User: The target is a SnoaL-like domain-containing protein: MGTPVAAVRKVTAEDYVDILSFYARQMHLLDGLRLEEYADTFTPDGVVDHAHRGERVAGREAMLASMRAALPRYRGVVVRHWFDHLVIEPSGDGWQVTYYSLVTRTDAAGKVEFEPTFTVRDELVRDADGRIRTRSRVIHRDKPDA

The starting design is an 87-residue minibinder: MKKVRLEEDEYKIKDGSKLILFYLIIEDKEKKEYGNIILQIIKGKPKLIIKKYDPDGDSYASIDLKKEEIEEVKKILIELIKELRAQ

Structure prediction before any mutation:
């Protein structure tokens, strides 16, 4: 008797809509500096891995510390995170999402500049209350090979 | 023009404990460089962190500290900013 192969779960159109809505809300929280609410969109053990600099931030408390330490960098500017080009695949009971991250900064004169772009891979889960949360985020800075 | 400043922030965590950030910030908007040295204290556990963001890439280093080292590190950061501002 062979080991049964688990059925491959398909990503539905409704999954895409739910995930797009999740990211929109998550980035409105981050961009609005609503940091505690933003951290709550992660699982309690959620991880953000800034892979190109070797910084792994594990858990909501370390995440809040890291984001609060970065707040002075954003004084006097409006920051927007633009996530797009989502490739969504099943992963366990949730999803793996790969996407591009574009970040814009707008100063008091209305001048818009880009920060470096990133390629990002998330693991998303749906928790017991039906809400999508980020379990992990791995961030790679886009840089051509040397 | 390079700007150097010292900041201290305190936050209450959901379980009633404290997050304390004491940090020296160095910013050069002409070179698009931002760096800091952070004394981070989460629930009484101190860590020293150095971060840099610039056009060539980011860098990060950290070391766990002992509680008895907190005040000496604060003192050193305060003296460092005095030296940097005297430039």
């Amino acid at each position: 008797m062979g080991t049964p192969v688990a059925a491959v779960r398909k990503v539905t159109a409704e999954d895409y809509v739910d995930i797009l809505s999740f990211y929109a809300r998550q980035m409105h929280l981050l961009d609005g500096l609503r940091l505690e609410e933003y951290a709550d969109t992660f699982t309690p053990d959620g991880v953000v891995d800034h892979a190109h600099r070797g910084e792994r931030v594990a858990g909501r408390e370390a995440m809040l510390a890291s984001m609060r330490a970065a707040l002075p960098r954003y004084r006097g500017v409006v920051v927007r995170h633009w996530f797009d080009h989502l490739v969504i695949e099943p992963s366990g009971d949730g999803w793996q999402v790969t996407y591009y991250s574009l970040v814009t900064r707008t100063d008091a004169a209305g001048k818009v500049e880009f920060e470096p772009t990133f390629t990002v891979r998330d693991e998303l889960v749906r928790d017991a209350d039906g809400r999508i949360r980020t379990r992990s985020r791995v961030i790679h800075r886009d840089k051509p090979d040397a | 023009m390079k700007k150097v400043r010292l900041e201290e922030d305190e936050y209450k965590i959901k379980d009633g404990s404290k997050l304390i950030l004491f940090y020296l910030i160095i910013e050069d908007k002409e070179k698009k460089e931002y760096g800091n040295i952070i004394l981070q204290i989460i629930k009484g556990k101190p860590k020293l962190i150095i971060k840099k963001y610039d056009p060539d890439g980011d860098s990060y280093a950290s070391i766990d500290l002992k509680k008895e080292e907190i005040e000496e590190v604060k003192k050193i950061l305060i003296e460092l900013i005095k030296e940097l501002r005297a430039q």

Where do they meet?

Reply: The binder's strands lie against a helical stretch of the target, from Glu61 to Arg73, and also reach target residues His52 to Glu55, Arg141 and Lys143. All structures and binding effects here are computed, not measured. Each substitution is made in the parent, the best binder so far.

User: Judge the Asp58→Glu design: does predicted binding drop?

Reply: Yes, it drops. Asp58 hydrogen-bonds to the target's His52 and forms salt bridges with its Arg53 and Arg141. With glutamate, the complex cannot be modelled reliably. The charge is the same, so the extra length probably misplaces the carboxylate.

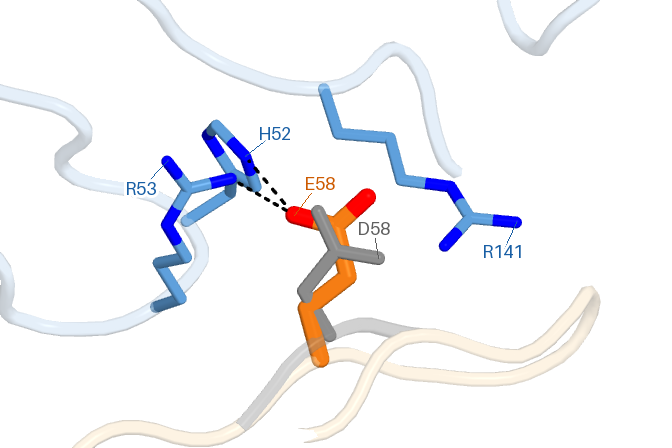
Asp58→Glu, with the old side chain gray, the new one orange, and target His52, Arg53 and Arg141 blue. The close-ups each come from a single predicted structure, whose polar contacts are dashed; the text counts only contacts that most of the models share.

User: Weaker or stronger in the predictions: the binder with Tyr34→Gln?

Reply: Weaker. Tyr34 rests against target Arg73, whereas the glutamine design has no dependable placement. A flat ring likely supports the arginine better than a flexible amide does.

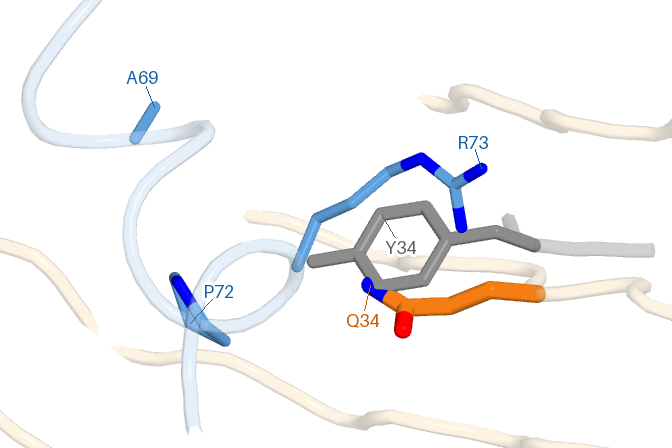
Tyr34→Gln beside target Ala69, Pro72 and Arg73.

User: Is Gln40→Lys expected to make the binder stick better?

Reply: No, it makes predicted binding far worse. Gln40 lies against target Ala65, and lysine leaves the binding arrangement uncertain. Burying a charge against this small nonpolar residue may be costly.

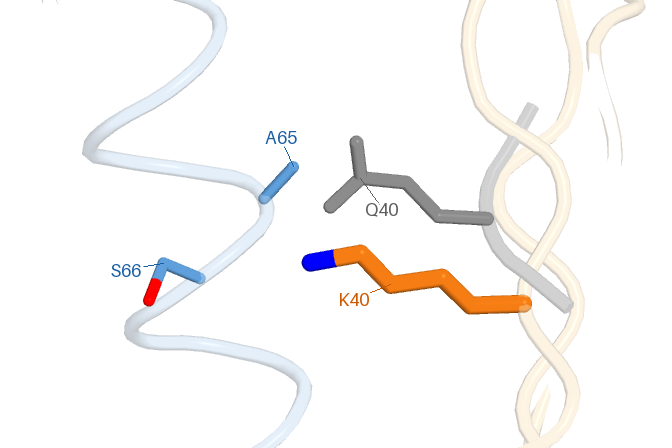
Gln40→Lys near target Ala65 and Ser66.

User: Characterise the computed outcome of Arg5→Tyr.

Reply: Essentially unchanged binding, so the parent stays. Arg5 sits near the similarly charged target Arg75; tyrosine removes that repulsion but finds no lasting contact. Elsewhere, the binder gains packing against target Ala69 and loses a salt bridge to target Asp40, among other shifts that may cancel out.

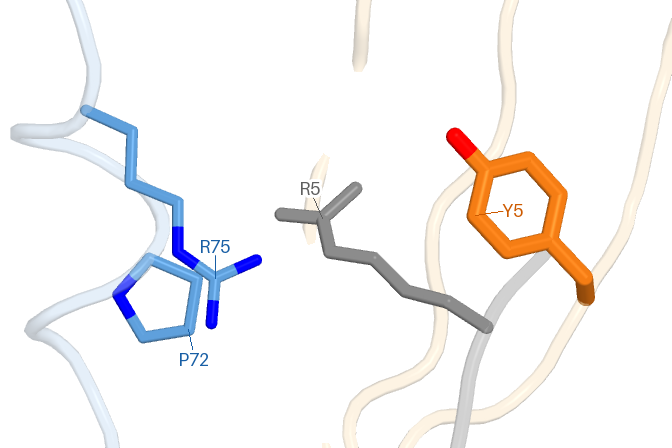
Arg5→Tyr with target Pro72 and Arg75.

User: Could Tyr60→Trp cost the binder some of its grip?

Reply: Yes, the predicted grip loosens sharply. Tyr60 lies across target Arg53 and Glu55, and no convincing complex emerges with tryptophan. Its double ring may be too bulky here.

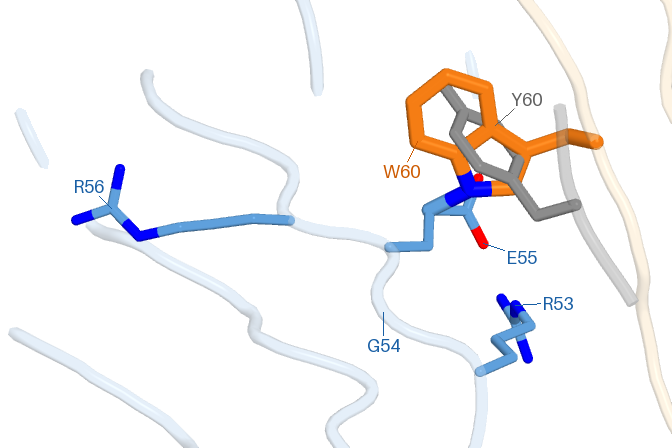
Tyr60→Trp alongside target Arg53, Gly54, Glu55 and Arg56.

User: Judge Ser59→Asn: does modelled binding fall?

Reply: Yes, it falls. Ser59 only grazes target Arg53, yet with asparagine the binder's position becomes uncertain. The contacts do not explain this loss.

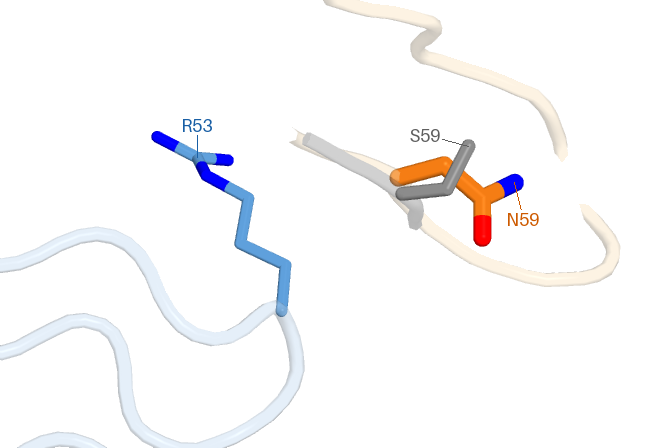
Ser59→Asn next to target Arg53.

User: Is predicted binding weaker or stronger with Gly57→Glu?

Reply: Much weaker. Gly57 makes only marginal contact with target Arg141. Glutamate might seem a good partner for that arginine, but it yields no trustworthy complex. Perhaps this spot needs glycine's small size or backbone freedom.

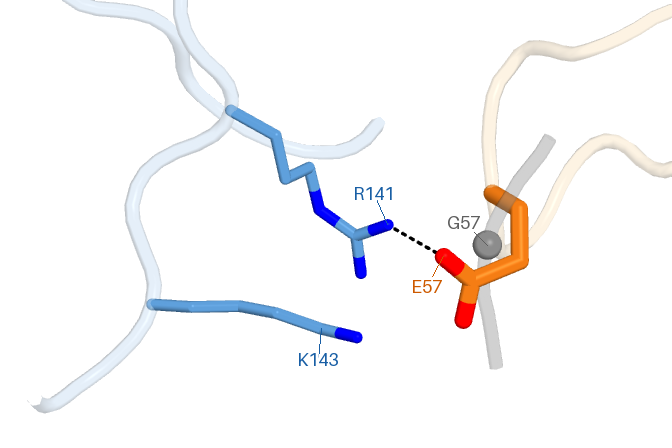
Gly57→Glu near target Arg141 and Lys143.

User: Does Lys51→Ile help the binder stick?

Reply: No, computed binding gets worse. Although close to the target's positive Arg53, Lys51 forms a salt bridge with its Glu55 and a hydrogen bond with its Ser66. Isoleucine can make neither, and the design has no reliable fit. Those polar contacts apparently outweigh the repulsion.

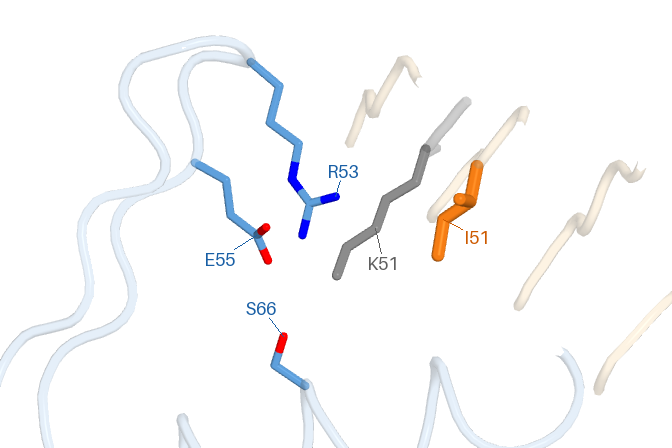
Lys51→Ile among target Arg53, Glu55 and Ser66.

User: Characterise the predicted effect of Asn36→Gln.

Reply: Improved binding, and this design becomes the parent. Asn36 scarcely reaches target Ala69, while glutamine hydrogen-bonds to that residue's backbone. One more methylene seems to bring the amide within range.

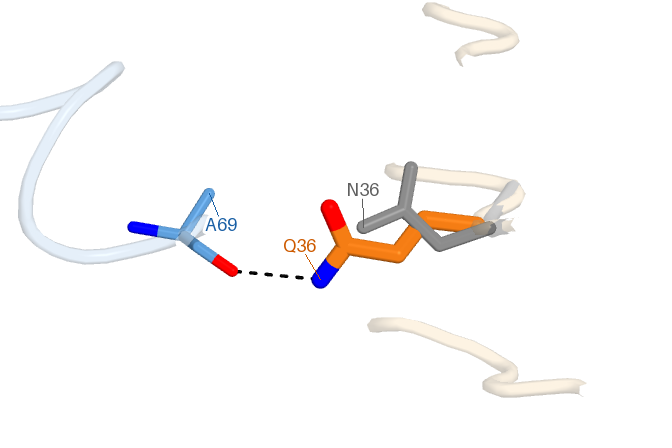
Asn36→Gln beside target Ala69.

User: Could Asp54→Ser loosen the binder's grip?

Reply: No, the modelled grip tightens, and serine is carried forward. In the parent, Asp54 only brushes target Arg141; Ser54 makes a backbone hydrogen bond to it, as aspartate does in the starting design. The smaller, neutral side chain may help the strand settle, although binder Gln40 loses its packing on target Ala65, and binder Asp58 its salt bridge to target Arg53.

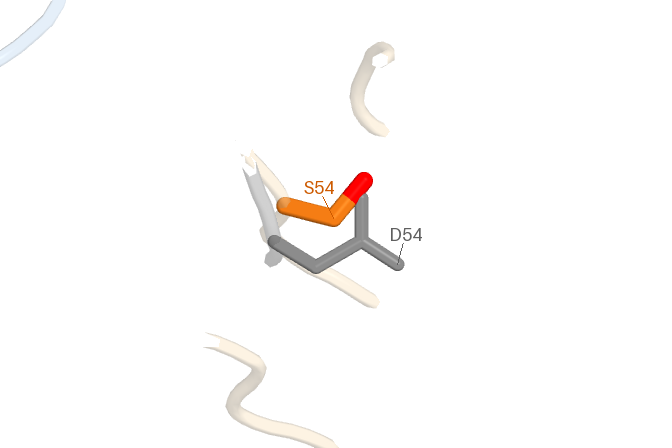
Asp54→Ser, with no target residue close enough to be drawn.

User: Judge the Pro55→Lys design: does predicted binding drop?

Reply: No, it holds steady, and the parent is kept. Both residues hydrogen-bond to target Arg141 through their backbone, which may be why the side chain matters little.

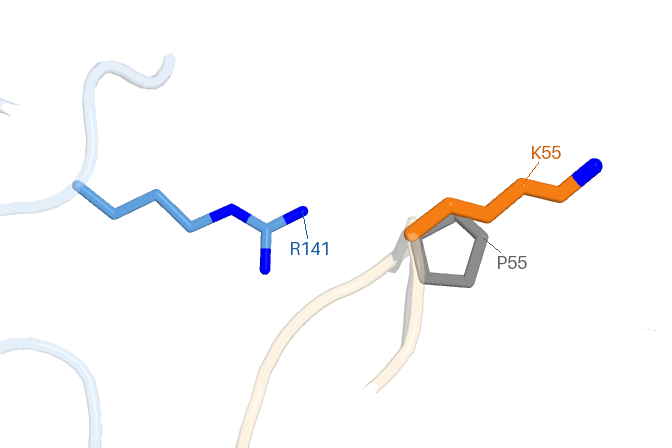
Pro55→Lys next to target Arg141.

User: Weaker or stronger: the binder with Leu21→Tyr?

Reply: Far weaker, by prediction. Leu21 sits against target Arg68 and Ala69. Tyrosine keeps these contacts and adds packing and a hydrogen bond to the backbone of target Ala65. Other polar contacts appear elsewhere, while binder Lys51 loses its bond to target Ser66. The contacts do not account for so large a loss; the ring may crowd the helix.

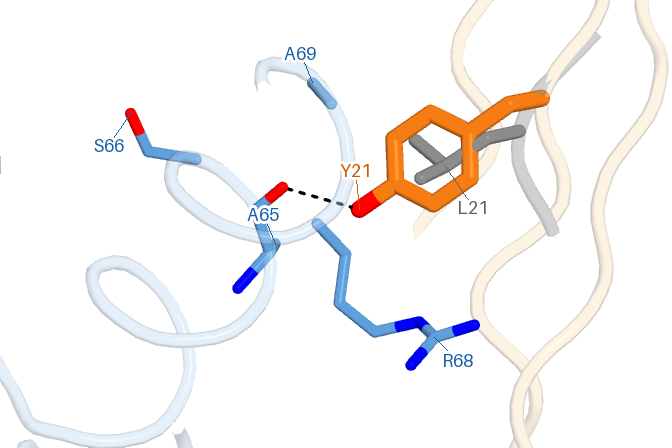
Leu21→Tyr with target Ala65, Ser66, Arg68 and Ala69.

User: Does Tyr53→Gly make the binder stick better?

Reply: No, expected binding is much worse. The binder's Tyr53 nestles against the target's Arg53 and Arg73, and with glycine no clear binding arrangement is found. Removing the ring probably deprives both arginines of a packing surface and may also destabilise the strand.

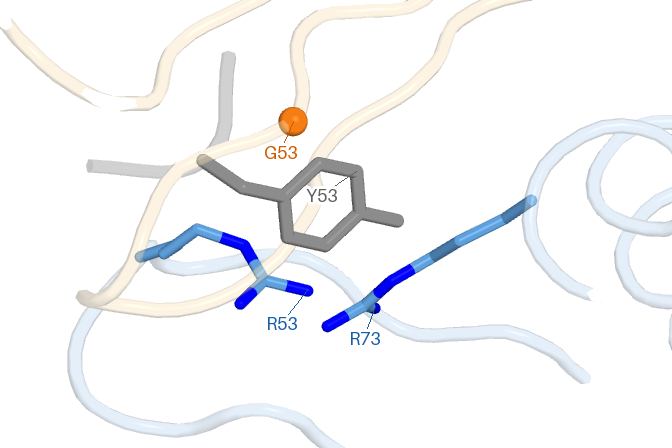
Tyr53→Gly near target Arg53 and Arg73.

User: Characterise the modelled outcome of Tyr23→Met.

Reply: Greatly improved binding, making this the new parent. Tyr23 contacts target Pro72, whereas methionine covers both Pro72 and Ala69. A flexible nonpolar chain plausibly fits this patch better. Elsewhere, binder Asp9 gains a salt bridge to target Arg68, and binder Tyr11 gains packing and a hydrogen bond with target Glu36. These may contribute too, though the binder's Ile13 and Lys51 lose contact with target Glu61 and Ser66, respectively.

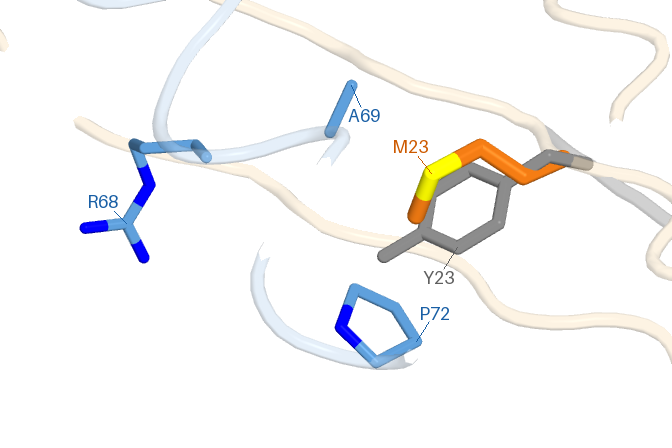
Tyr23→Met beside target Arg68, Ala69 and Pro72.

User: Could Lys14→His cost the binder some grip?

Reply: Yes, the computed grip loosens. Lys14 forms a salt bridge with target Asp40, leans on target Glu36 and hydrogen-bonds to it through its own backbone. Histidine merely skims the surface. Binder Asp9 and Tyr11 also lose their new contacts, although Ile13 regains its packing. This acidic patch seems to prefer a long, positive side chain.

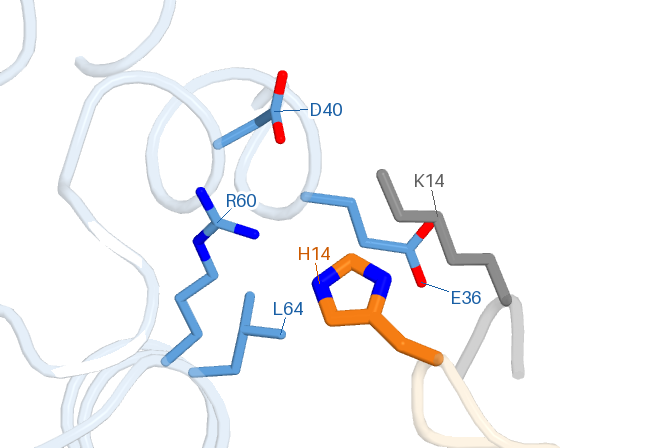
Lys14→His with target Glu36, Asp40, Arg60 and Leu64.

User: Judge Arg5→Asp: does predicted binding fall?

Reply: No, it stays about level, so the parent stands. Here Arg5 hydrogen-bonds to the backbone of target Pro72 but remains near target Arg75. Aspartate makes no persistent contact, and the binder's Lys14 and Met23 lose some packing. Relief of the repulsion may offset these losses.

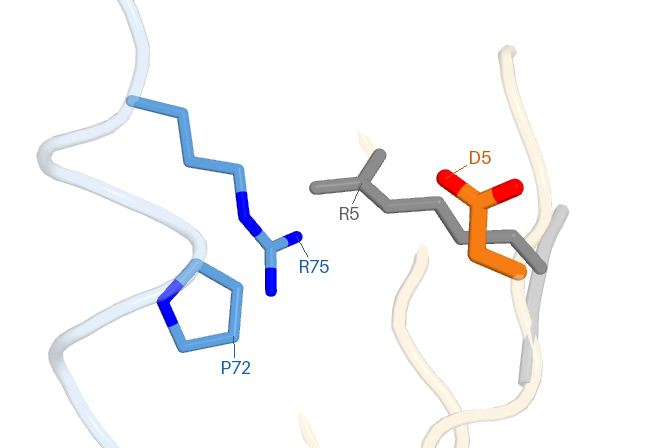
Arg5→Asp near target Pro72 and Arg75.

User: Weaker or stronger in the predictions: the binder with Tyr53→Phe?

Reply: Neither, and tyrosine is retained. Phenylalanine lies against target Arg53 and Arg73 just as tyrosine does. Taken with the glycine design, this suggests that the ring matters and the hydroxyl is dispensable.

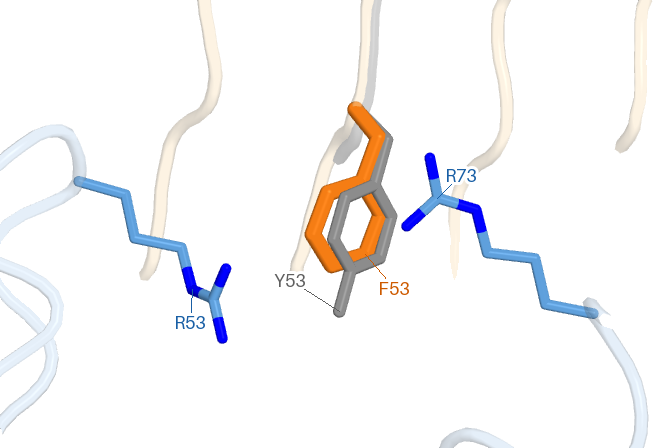
Tyr53→Phe alongside target Arg53 and Arg73.

User: Which design is best overall?

Reply: The one carrying Tyr23→Met + Asn36→Gln + Asp54→Ser. It is predicted to bind far better than the starting design, and its interface is modelled with confidence.

Its sequence is: MKKVRLEEDEYKIKDGSKLILFMLIIEDKEKKEYGQIILQIIKGKPKLIIKKYSPDGDSYASIDLKKEEIEEVKKILIELIKELRAQ

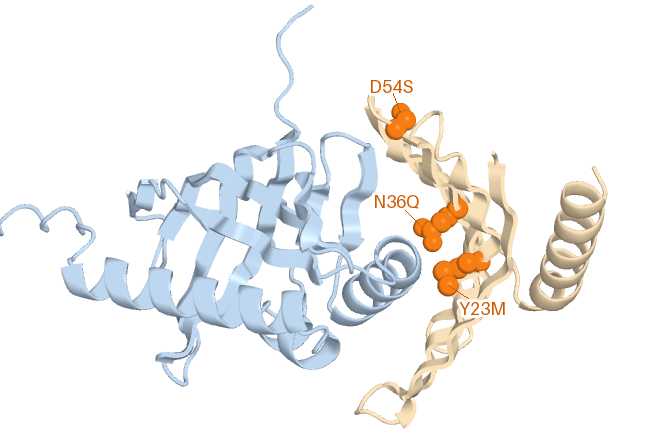
The final complex, with the target pale blue, the binder pale orange and the side chains that differ from the start as orange spheres.

User: What does this target want from a binder?

Reply: Along the target's helix, the predictions favor medium-sized nonpolar side chains: binder Leu21 and Met23 over target Arg68, Ala69 and Pro72. Neutral amides suit the neighbouring positions, with binder Gln36 reaching the backbone of target Ala69 and binder Gln40 resting on target Ala65. The target's Arg53 and Arg73 are best met by single aromatic rings at binder positions 34, 53 and 60.

Near target Arg141, the predictions favor backbone hydrogen bonds and short side chains, with serine at binder position 54, glycine at 57 and aspartate at 58. They also favor binder Lys14 and Lys51 opposite target Asp40 and Glu55. Binder positions 5 and 55 tolerate the substitutions tried.

In the binder, they argue against extra bulk at 21 and 57 through 60, a positive charge at 40, removing the ring at 34 or 53, and giving up either lysine's salt bridge.